Designing a nanobody against an HPr domain

The target is an HPr domain-containing protein from Spirochaetota, and the sequence used here may be just one domain of it. The site centres on a short helix whose hydrophobic side chains lie beside an aspartate and a threonine, with a partly acidic loop nearby.

Target sequence: MKKVNKKVRIGHSHGIHIRIAQEIVKASQQFTSEITLLKPFQPDEPINAGAILDLMTAGIGFNEEVEIICIGEDADKAIKTIEYILISNFDKNG

Starting nanobody sequence: QVQLQESGGGLVQAGGSLRLSCAASGNSDLFRVMGWYRQAPGKEREFVAAIKNDGSAVYADSVKGRFTISRDNAKNTVYLQMNSLKPEDTAVYYCASSNLSYWGQGTQVTVSS

Here is the predicted structure of the unmutated complex.
């Protein structure tokens, strides 16, 4: 069982709102790994990346630091995918 | 065994109020965050509001300022206070677990003009 973690800053200018939460849940379904987000200084408040309402109520804003924790056989691929979504800005117009 | 049971729906005139309840039973981490969705005829279910066990809440833009979600953690019960109801709020209202794996049977809310 592989465990990997990485701290990232949220790139989305409106934070983790419903559309971003949907993308995170959709991506997490590609993997068998357990995927968790943690906010700074809140180690007893894990956020399940597969639970859309957890993501939406977590209060994660633009440029906030979060830790991604992935546990499972495909954890290396899972963390890269989740990192990409979190550091992107899908709210930005071209 | 997770079960969700809504109550409190009914017929009300526009401008009126209703209070929905959702009783959750079973031991599940999925009750840390609970929410309300609604489905009007011919439309997909849409998000209404969600509340975390610490009281933090989020709302769809269409209901902000009119609806208030609350909870009683001791009873595992979530409430939706719906004020200033509009005909557009007519729908079946569903209670849902945080990952949307468990839903109640729904309660009908009908707002007449």
């Amino acid at each position: 069982m592989k465990k990997v973690n990485k701290k990232v800053r949220i790139g989305h200018s409106h934070g983790i709102h419903i559309r971003i939460a949907q993308e995170i849940v959709k991506a997490s379904q590609q993997f068998t790994s357990e995927i968790t987000l943690l906010k700074p200084f809140q180690p007893d408040e894990p956020i399940n990346a597969g639970a859309i309402l957890d993501l939406m109520t977590a209060g994660i804003g633009f440029n906030e630091e979060v830790e991604i924790i992935c546990i499972g056989e495909d954890a290396d691929k899972a963390i890269k995918t989740i990192e990409y979504i979190l550091i992107s800005n899908f709210d930005k117009n071209g | 065994q997770v079960q969700l049971q809504e109550s409190g729906g009914g017929l009300v005139q526009a401008g009126g109020s209703l209070r929905l309840s959702c009783a959750a039973s079973g031991n599940s981490d999925l009750f840390r965050v609970m929410g309300w969705y609604r489905q009007a005829p011919g439309k997909e279910r849409e998000f209404v509001a969600a509340i975390k066990n610490d009281g933090s809440a989020v709302y769809a833009d269409s209901v902000k300022g009119r609806f208030t979600i609350s909870r009683d953690n001791a009873k595992n019960t979530v409430y939706l206070q719906m004020n200033s109801l509009k005909p557009e709020d007519t729908a079946v209202y569903y209670c849902a677990s945080s990952n949307l794996s468990y839903w109640g049977q729904g309660t009908q809310v009908t707002v007449s003009s």

All structures and outcomes here are computed rather than measured, with each mutation judged by how a structure predictor rates the interface. Residues are numbered sequentially along each chain, not by an antibody scheme.

In the starting model, the target's Leu53 is surrounded by the nanobody's framework residue Phe47 and by residues from its three binding loops: Val33 in CDR1, Ala50 in CDR2 and Leu100 in CDR3. The backbone of the nanobody's Ser98 hydrogen-bonds to that of target Ile52 and Leu53, while its Arg32 and Lys52 form salt bridges with target Glu45. Each round mutates the baseline, meaning the best design so far.

What happens when Phe31Arg in CDR1 is combined with Lys52Arg, Asn53His and Ser56Arg in CDR2? The variant outperforms the starting design in silico and becomes the baseline. The nanobody's Arg52 trades the lysine's salt bridge to target Glu45 for one to Asp54 and hydrogen-bonds to Thr57, while its His53 picks up a hydrogen bond to Glu45. The new Arg56 reaches the backbone of target Ala58, although it also nears the positive charge of target Lys39. Position 31 has no steady contact before or after. The added polar contacts may explain the gain, but no single mutation can take the credit.

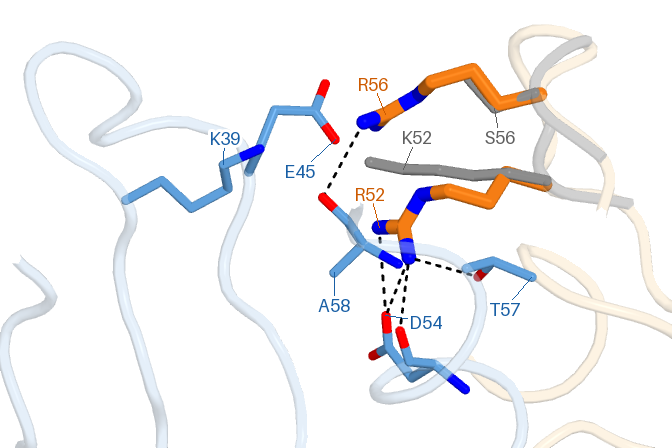
Lys52Arg and Ser56Arg, with old side chains in gray, new ones in orange, and target Lys39, Glu45, Asp54, Thr57 and Ala58 in blue. The close-ups each come from a single predicted structure, whose polar contacts are dashed; only those that persist from model to model count as bonds in the text.

How do Leu30Tyr and Met34Leu in CDR1 fare alongside Asn99Asp in CDR3? Together they are predicted to be advantageous, and all three are carried forward. The contacts do not show why. Nanobody position 30 still has no steady partner, 34 still grazes target Leu53, and 99 still rests against target Ala51. The nanobody's Val33 even loses its contact with target Thr57.

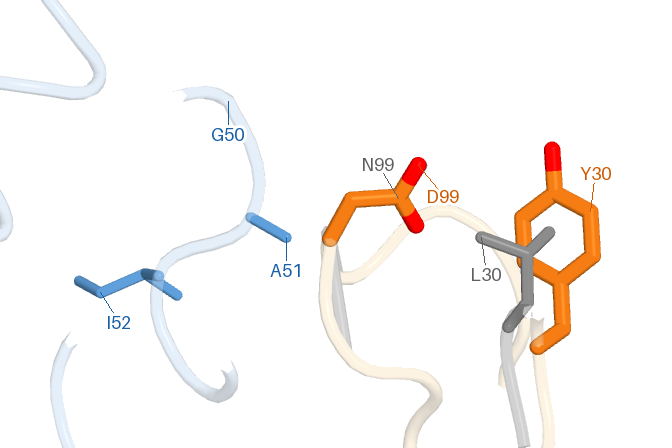
Asn99Asp and Leu30Tyr, shown with target Gly50, Ala51 and Ile52.

What does Val33Ser in CDR1 do on its own? It outperforms the baseline in silico and is kept. Like valine, serine sits against target Leu53 and Asp54, but it adds hydrogen bonds to Asp54 and Thr57. A small hydroxyl group appears to suit this polar edge of the hydrophobic patch. The nanobody's arginines also rearrange: Arg32 moves from target Glu45 to Asp54, while Arg52 lets go of Asp54 and now pairs with Glu45.

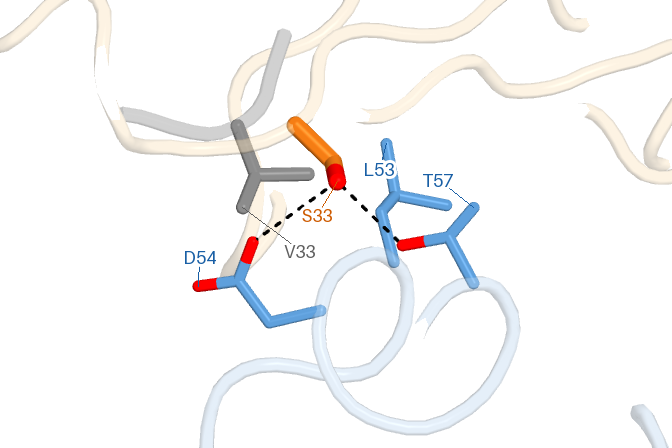
Val33Ser beside target Leu53, Asp54 and Thr57.

How does CDR2 respond to Arg52Ser? The mutation is predicted to be tolerated, with no real change, so the baseline keeps arginine. Serine gives up the salt bridge to target Glu45 and only brushes Thr57, while the nanobody's Arg31 gains a hydrogen bond to the backbone of target Asp44. Either that bond compensates, or the salt bridge contributes little.

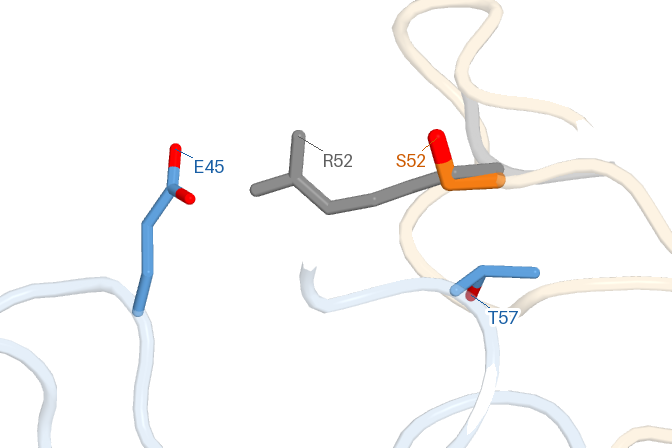
Arg52Ser with target Glu45 and Thr57.

Does Ala57Gly, also in CDR2, make a difference? In silico it comes out about level with the baseline, and alanine stays. Neither residue makes steady contact with the target, which fits the small consequence of removing a methyl group here.

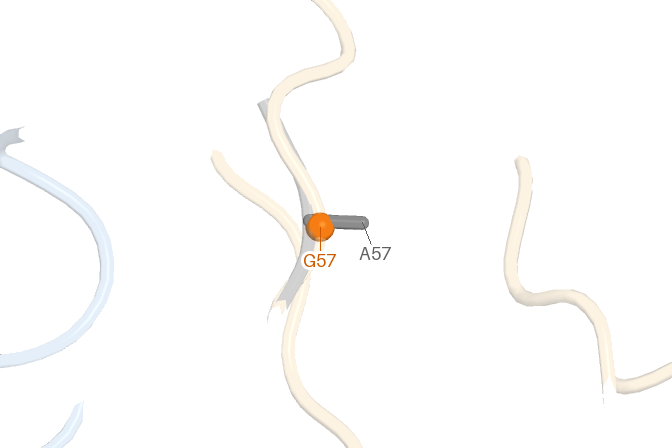
Ala57Gly, with no target residue close enough to be drawn.

What about Arg52Leu in CDR2 together with Ser98Arg and Asp99Ser in CDR3? This round is predicted to be severely damaging and is discarded. In the baseline, these nanobody positions supply the salt bridge to target Glu45, hydrogen bonds to the helix, and a contact with target Ala51. The variant cannot be placed reliably, so its contacts are unknown. Arginine may be too large for position 98, but its effect is not isolated.

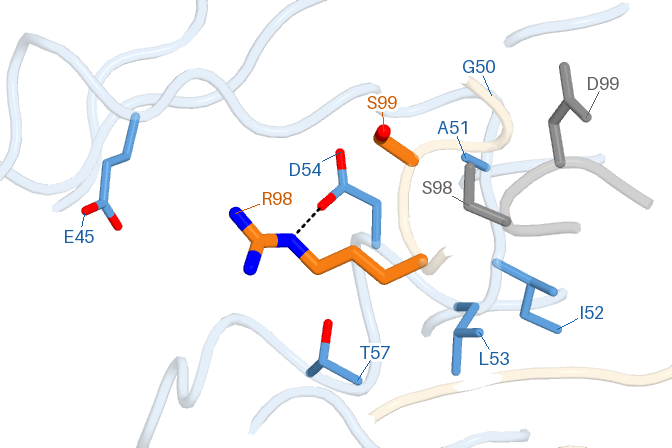
Ser98Arg and Asp99Ser, with target residues including Ala51, Ile52, Leu53 and Asp54.

What comes of lengthening a CDR3 side chain with Asp99Glu? The predicted result is essentially unchanged, and aspartate remains. Glutamate keeps the negative charge and the contact with target Ala51, and also reaches target Gly50. That extra touch brings no evident benefit.

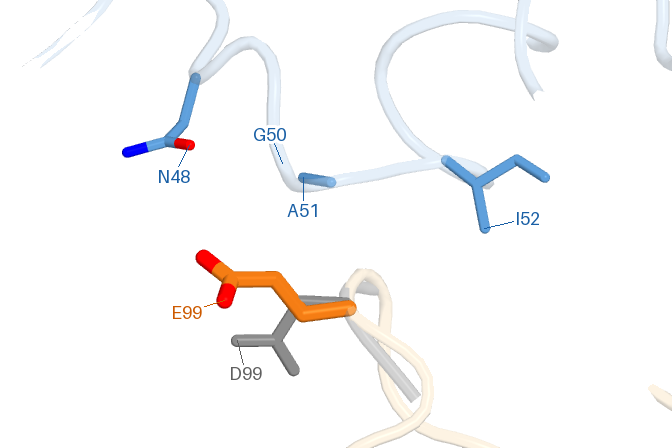
Asp99Glu near target Asn48, Gly50, Ala51 and Ile52.

How does the neighbouring mutation Ser98Asp compare? It underperforms the baseline in silico and is dropped. The backbone hydrogen bonds to target Ile52 and Leu53 survive, but where serine hydrogen-bonds to target Asp54, aspartate sets one negative charge beside another. The nanobody's Arg32 also loses its salt bridge to Asp54. Repulsion is a likely contributor, along with the loss of serine's bond.

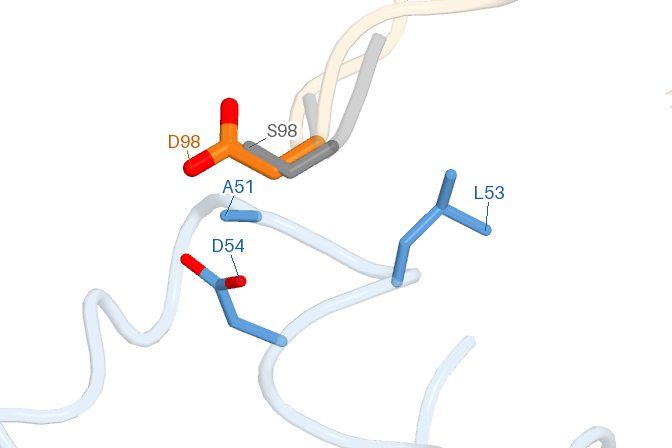
Ser98Asp with target Ala51, Leu53 and Asp54.

What if all three loops change at once, through Ser33Asn, Arg52Gln, Asp99Leu and Leu100Val? The variant underperforms by a wide margin in silico, and the baseline stands. The original residues meet both the polar side of the site, at target Glu45, Asp54 and Thr57, and the hydrophobic side, at Ala51, Ile52 and Leu53. With no trustworthy model of the new complex, the loss cannot be traced to any one mutation.

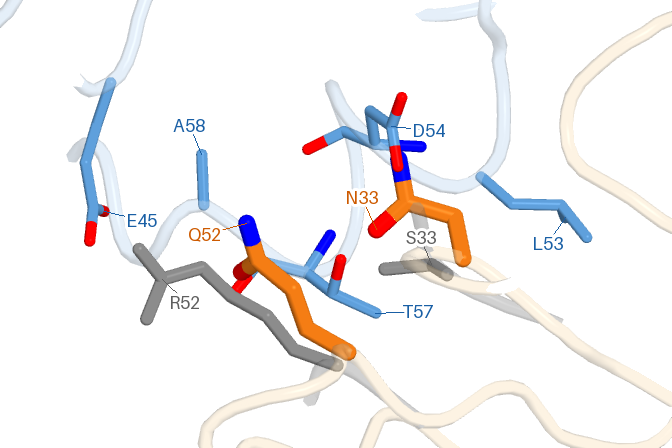
Ser33Asn and Arg52Gln laid onto the earlier design's pose, with target Glu45, Leu53, Asp54, Thr57 and Ala58.

Does the extra methyl group of Ser97Thr matter in CDR3? It is predicted to be tolerated, but offers no clear gain and is not adopted. Serine and threonine both only skim target Leu53, so this modest increase in size leaves the contact much as it is.

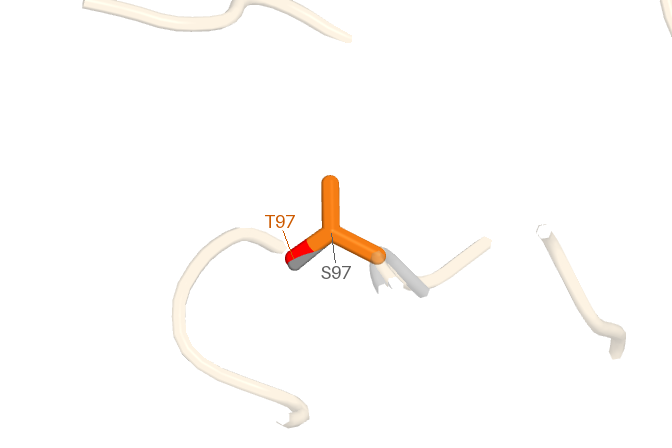
Ser97Thr, with no target residue near enough to appear.

What does Ser33Asn do when made alone in CDR1? The mutation is predicted to be damaging, so serine stays. Asparagine still hydrogen-bonds to target Asp54, but lacks serine's bond to Thr57 and its close fit against Leu53 and Asp54. Elsewhere, the nanobody's Arg32 switches from target Asp54 back to Glu45, and its Arg56 loses contact with target Ala58 and Lys39. Polarity alone seems insufficient at position 33, where size probably matters too.

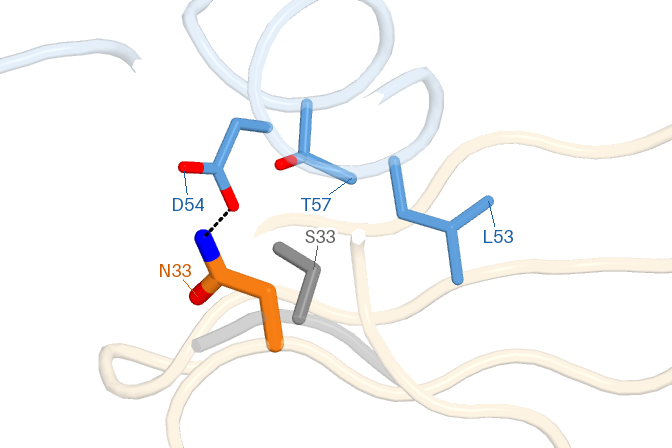
Ser33Asn beside target Leu53, Asp54 and Thr57.

What follows from removing a CDR1 charge with Arg31Gln? Variant and baseline perform about equally in silico, and arginine is retained. It only grazes target Asp44 and Glu45, and glutamine has no steady contact at all. The salt bridge from nanobody Arg32 to target Asp54 disappears here too, which suggests that it is not essential by itself.

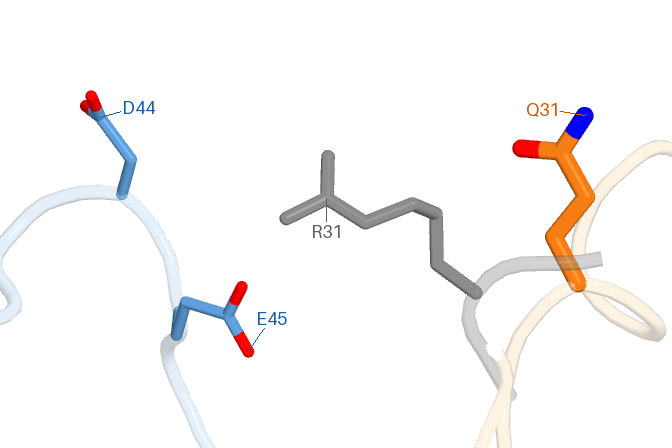
Arg31Gln with target Asp44 and Glu45.

How does the interface take Ser33Tyr and Gly35Val in CDR1, plus Ser97Trp in CDR3? The combination is predicted to be highly damaging and is set aside. All three original residues are small and lie near target Leu53, and the nanobody's Ser33 also bonds to target Asp54 and Thr57. Larger side chains plausibly crowd out the helix, although the prediction gives no dependable arrangement in which to check this.

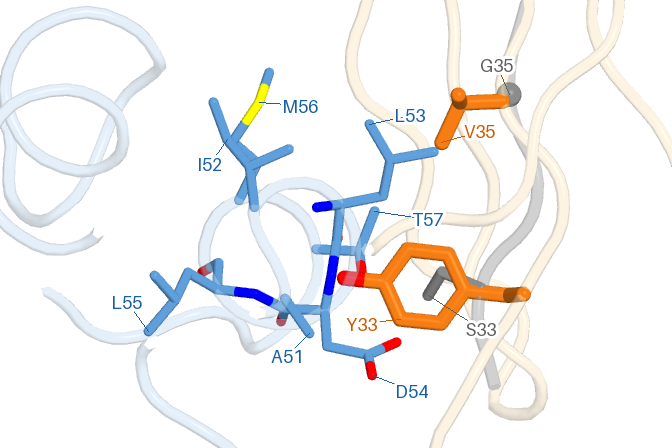
Ser33Tyr and Gly35Val laid onto the earlier design's pose, with target residues Ala51 through Thr57.

What is the effect of Ser98Thr in CDR3? Threonine underperforms serine in silico and is not kept. It lies against target Asp54 without hydrogen-bonding to it, and retains the backbone bond to target Leu53 but not to Ile52. The nanobody's Ser33 loses its backbone hydrogen bond with Asp54, and its Phe47 and Ala50 lose contact with Leu53. New contacts from nanobody Arg32 to target Glu45 and nanobody Arg52 to target Ala58 apparently do not compensate. The branched side chain may shift how the helix is seated.

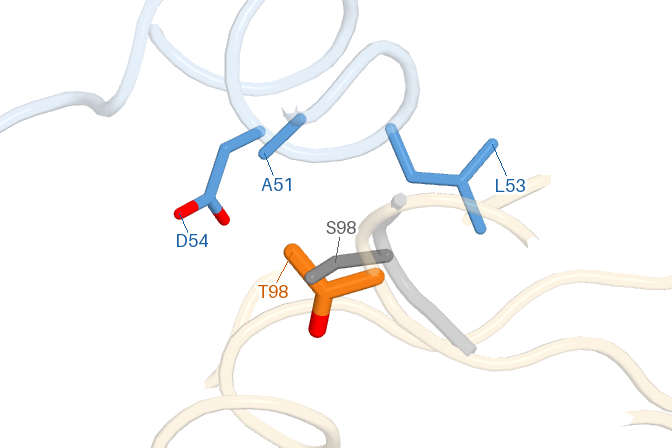
Ser98Thr with target Ala51, Leu53 and Asp54.

How does Ala50Leu fare in CDR2? It underperforms heavily in silico, leaving the baseline in place. Alanine sits directly against target Leu53, and with leucine the nanobody has no reliable modelled position on the target. Both side chains are hydrophobic, so the likeliest explanation is that the larger one takes up space the target's leucine needs.

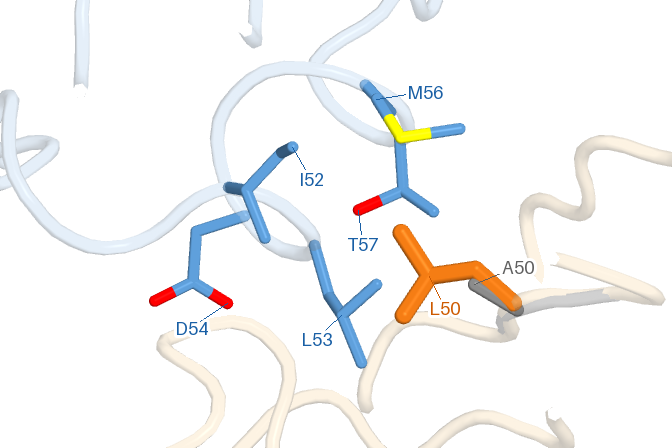
Ala50Leu laid onto the earlier design's pose, with target Ile52, Leu53, Asp54, Met56 and Thr57.

What results from pairing Ile51Phe in CDR2 with Ser97Tyr, Ser98Asp and Asp99Trp in CDR3? The set is predicted to be strongly damaging and is rejected. In the baseline, nanobody Ile51 and Ser97 lightly touch the target, Ser98 bonds to the helix, and Asp99 rests on target Ala51. No convincing complex emerges for the variant. Ser98Asp is unfavorable alone, and the larger drop suggests that one or more of the aromatic residues add to the harm.

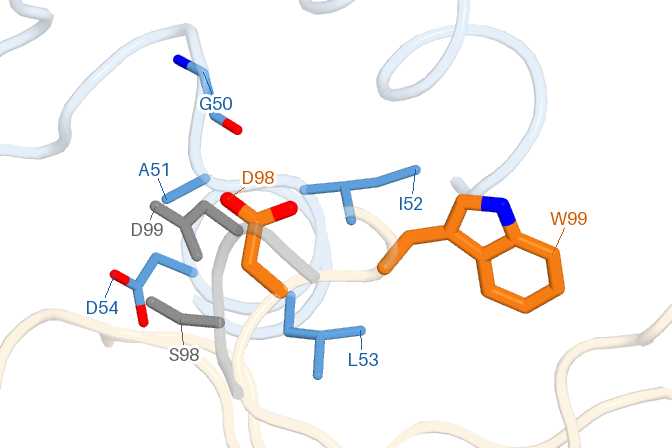
Ser98Asp and Asp99Trp with target residues Gly50 through Asp54.

The best design overall is the baseline from the third round, which carries Leu30Tyr, Phe31Arg, Val33Ser, Met34Leu, Lys52Arg, Asn53His, Ser56Arg and Asn99Asp. It far outperforms the starting nanobody in silico, and its interface is predicted with confidence.

Final nanobody sequence: QVQLQESGGGLVQAGGSLRLSCAASGNSDYRRSLGWYRQAPGKEREFVAAIRHDGRAVYADSVKGRFTISRDNAKNTVYLQMNSLKPEDTAVYYCASSDLSYWGQGTQVTVSS

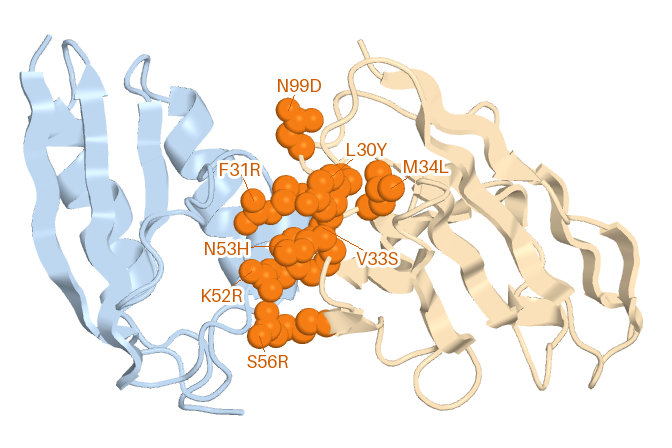
The whole final complex, with the target in pale blue, the nanobody in pale orange, and side chains that differ from the start as orange spheres.

The predictions favor a binder that fits closely around the target's Leu53 and offers hydrogen bonds to the neighbouring Asp54 and Thr57. On the nanobody, Tyr37, Phe47, Ala50 and Leu100 surround that leucine, and Val58 covers target Met56 and Thr57. Of these nanobody residues, only Ala50 is tested alone, and the result argues for keeping it small. Serine is the preferred residue among those tried at nanobody positions 33 and 98, probably because it supplies a hydroxyl group in very little space. It does better than valine or asparagine at 33, and better than aspartate or threonine at 98.

The nanobody's rim is more forgiving. Its arginines at 32, 52 and 56 meet the target's acidic side chains or backbone, yet serine serves about as well at 52, as do glutamine at 31, glycine at 57, threonine at 97 and glutamate at 99. The predictions argue against a negative charge facing target Asp54, branching at nanobody position 98, and extra bulk at 33 or 50. Larger residues at nanobody positions 35 and 97 also look risky, though that evidence comes only from combined mutations.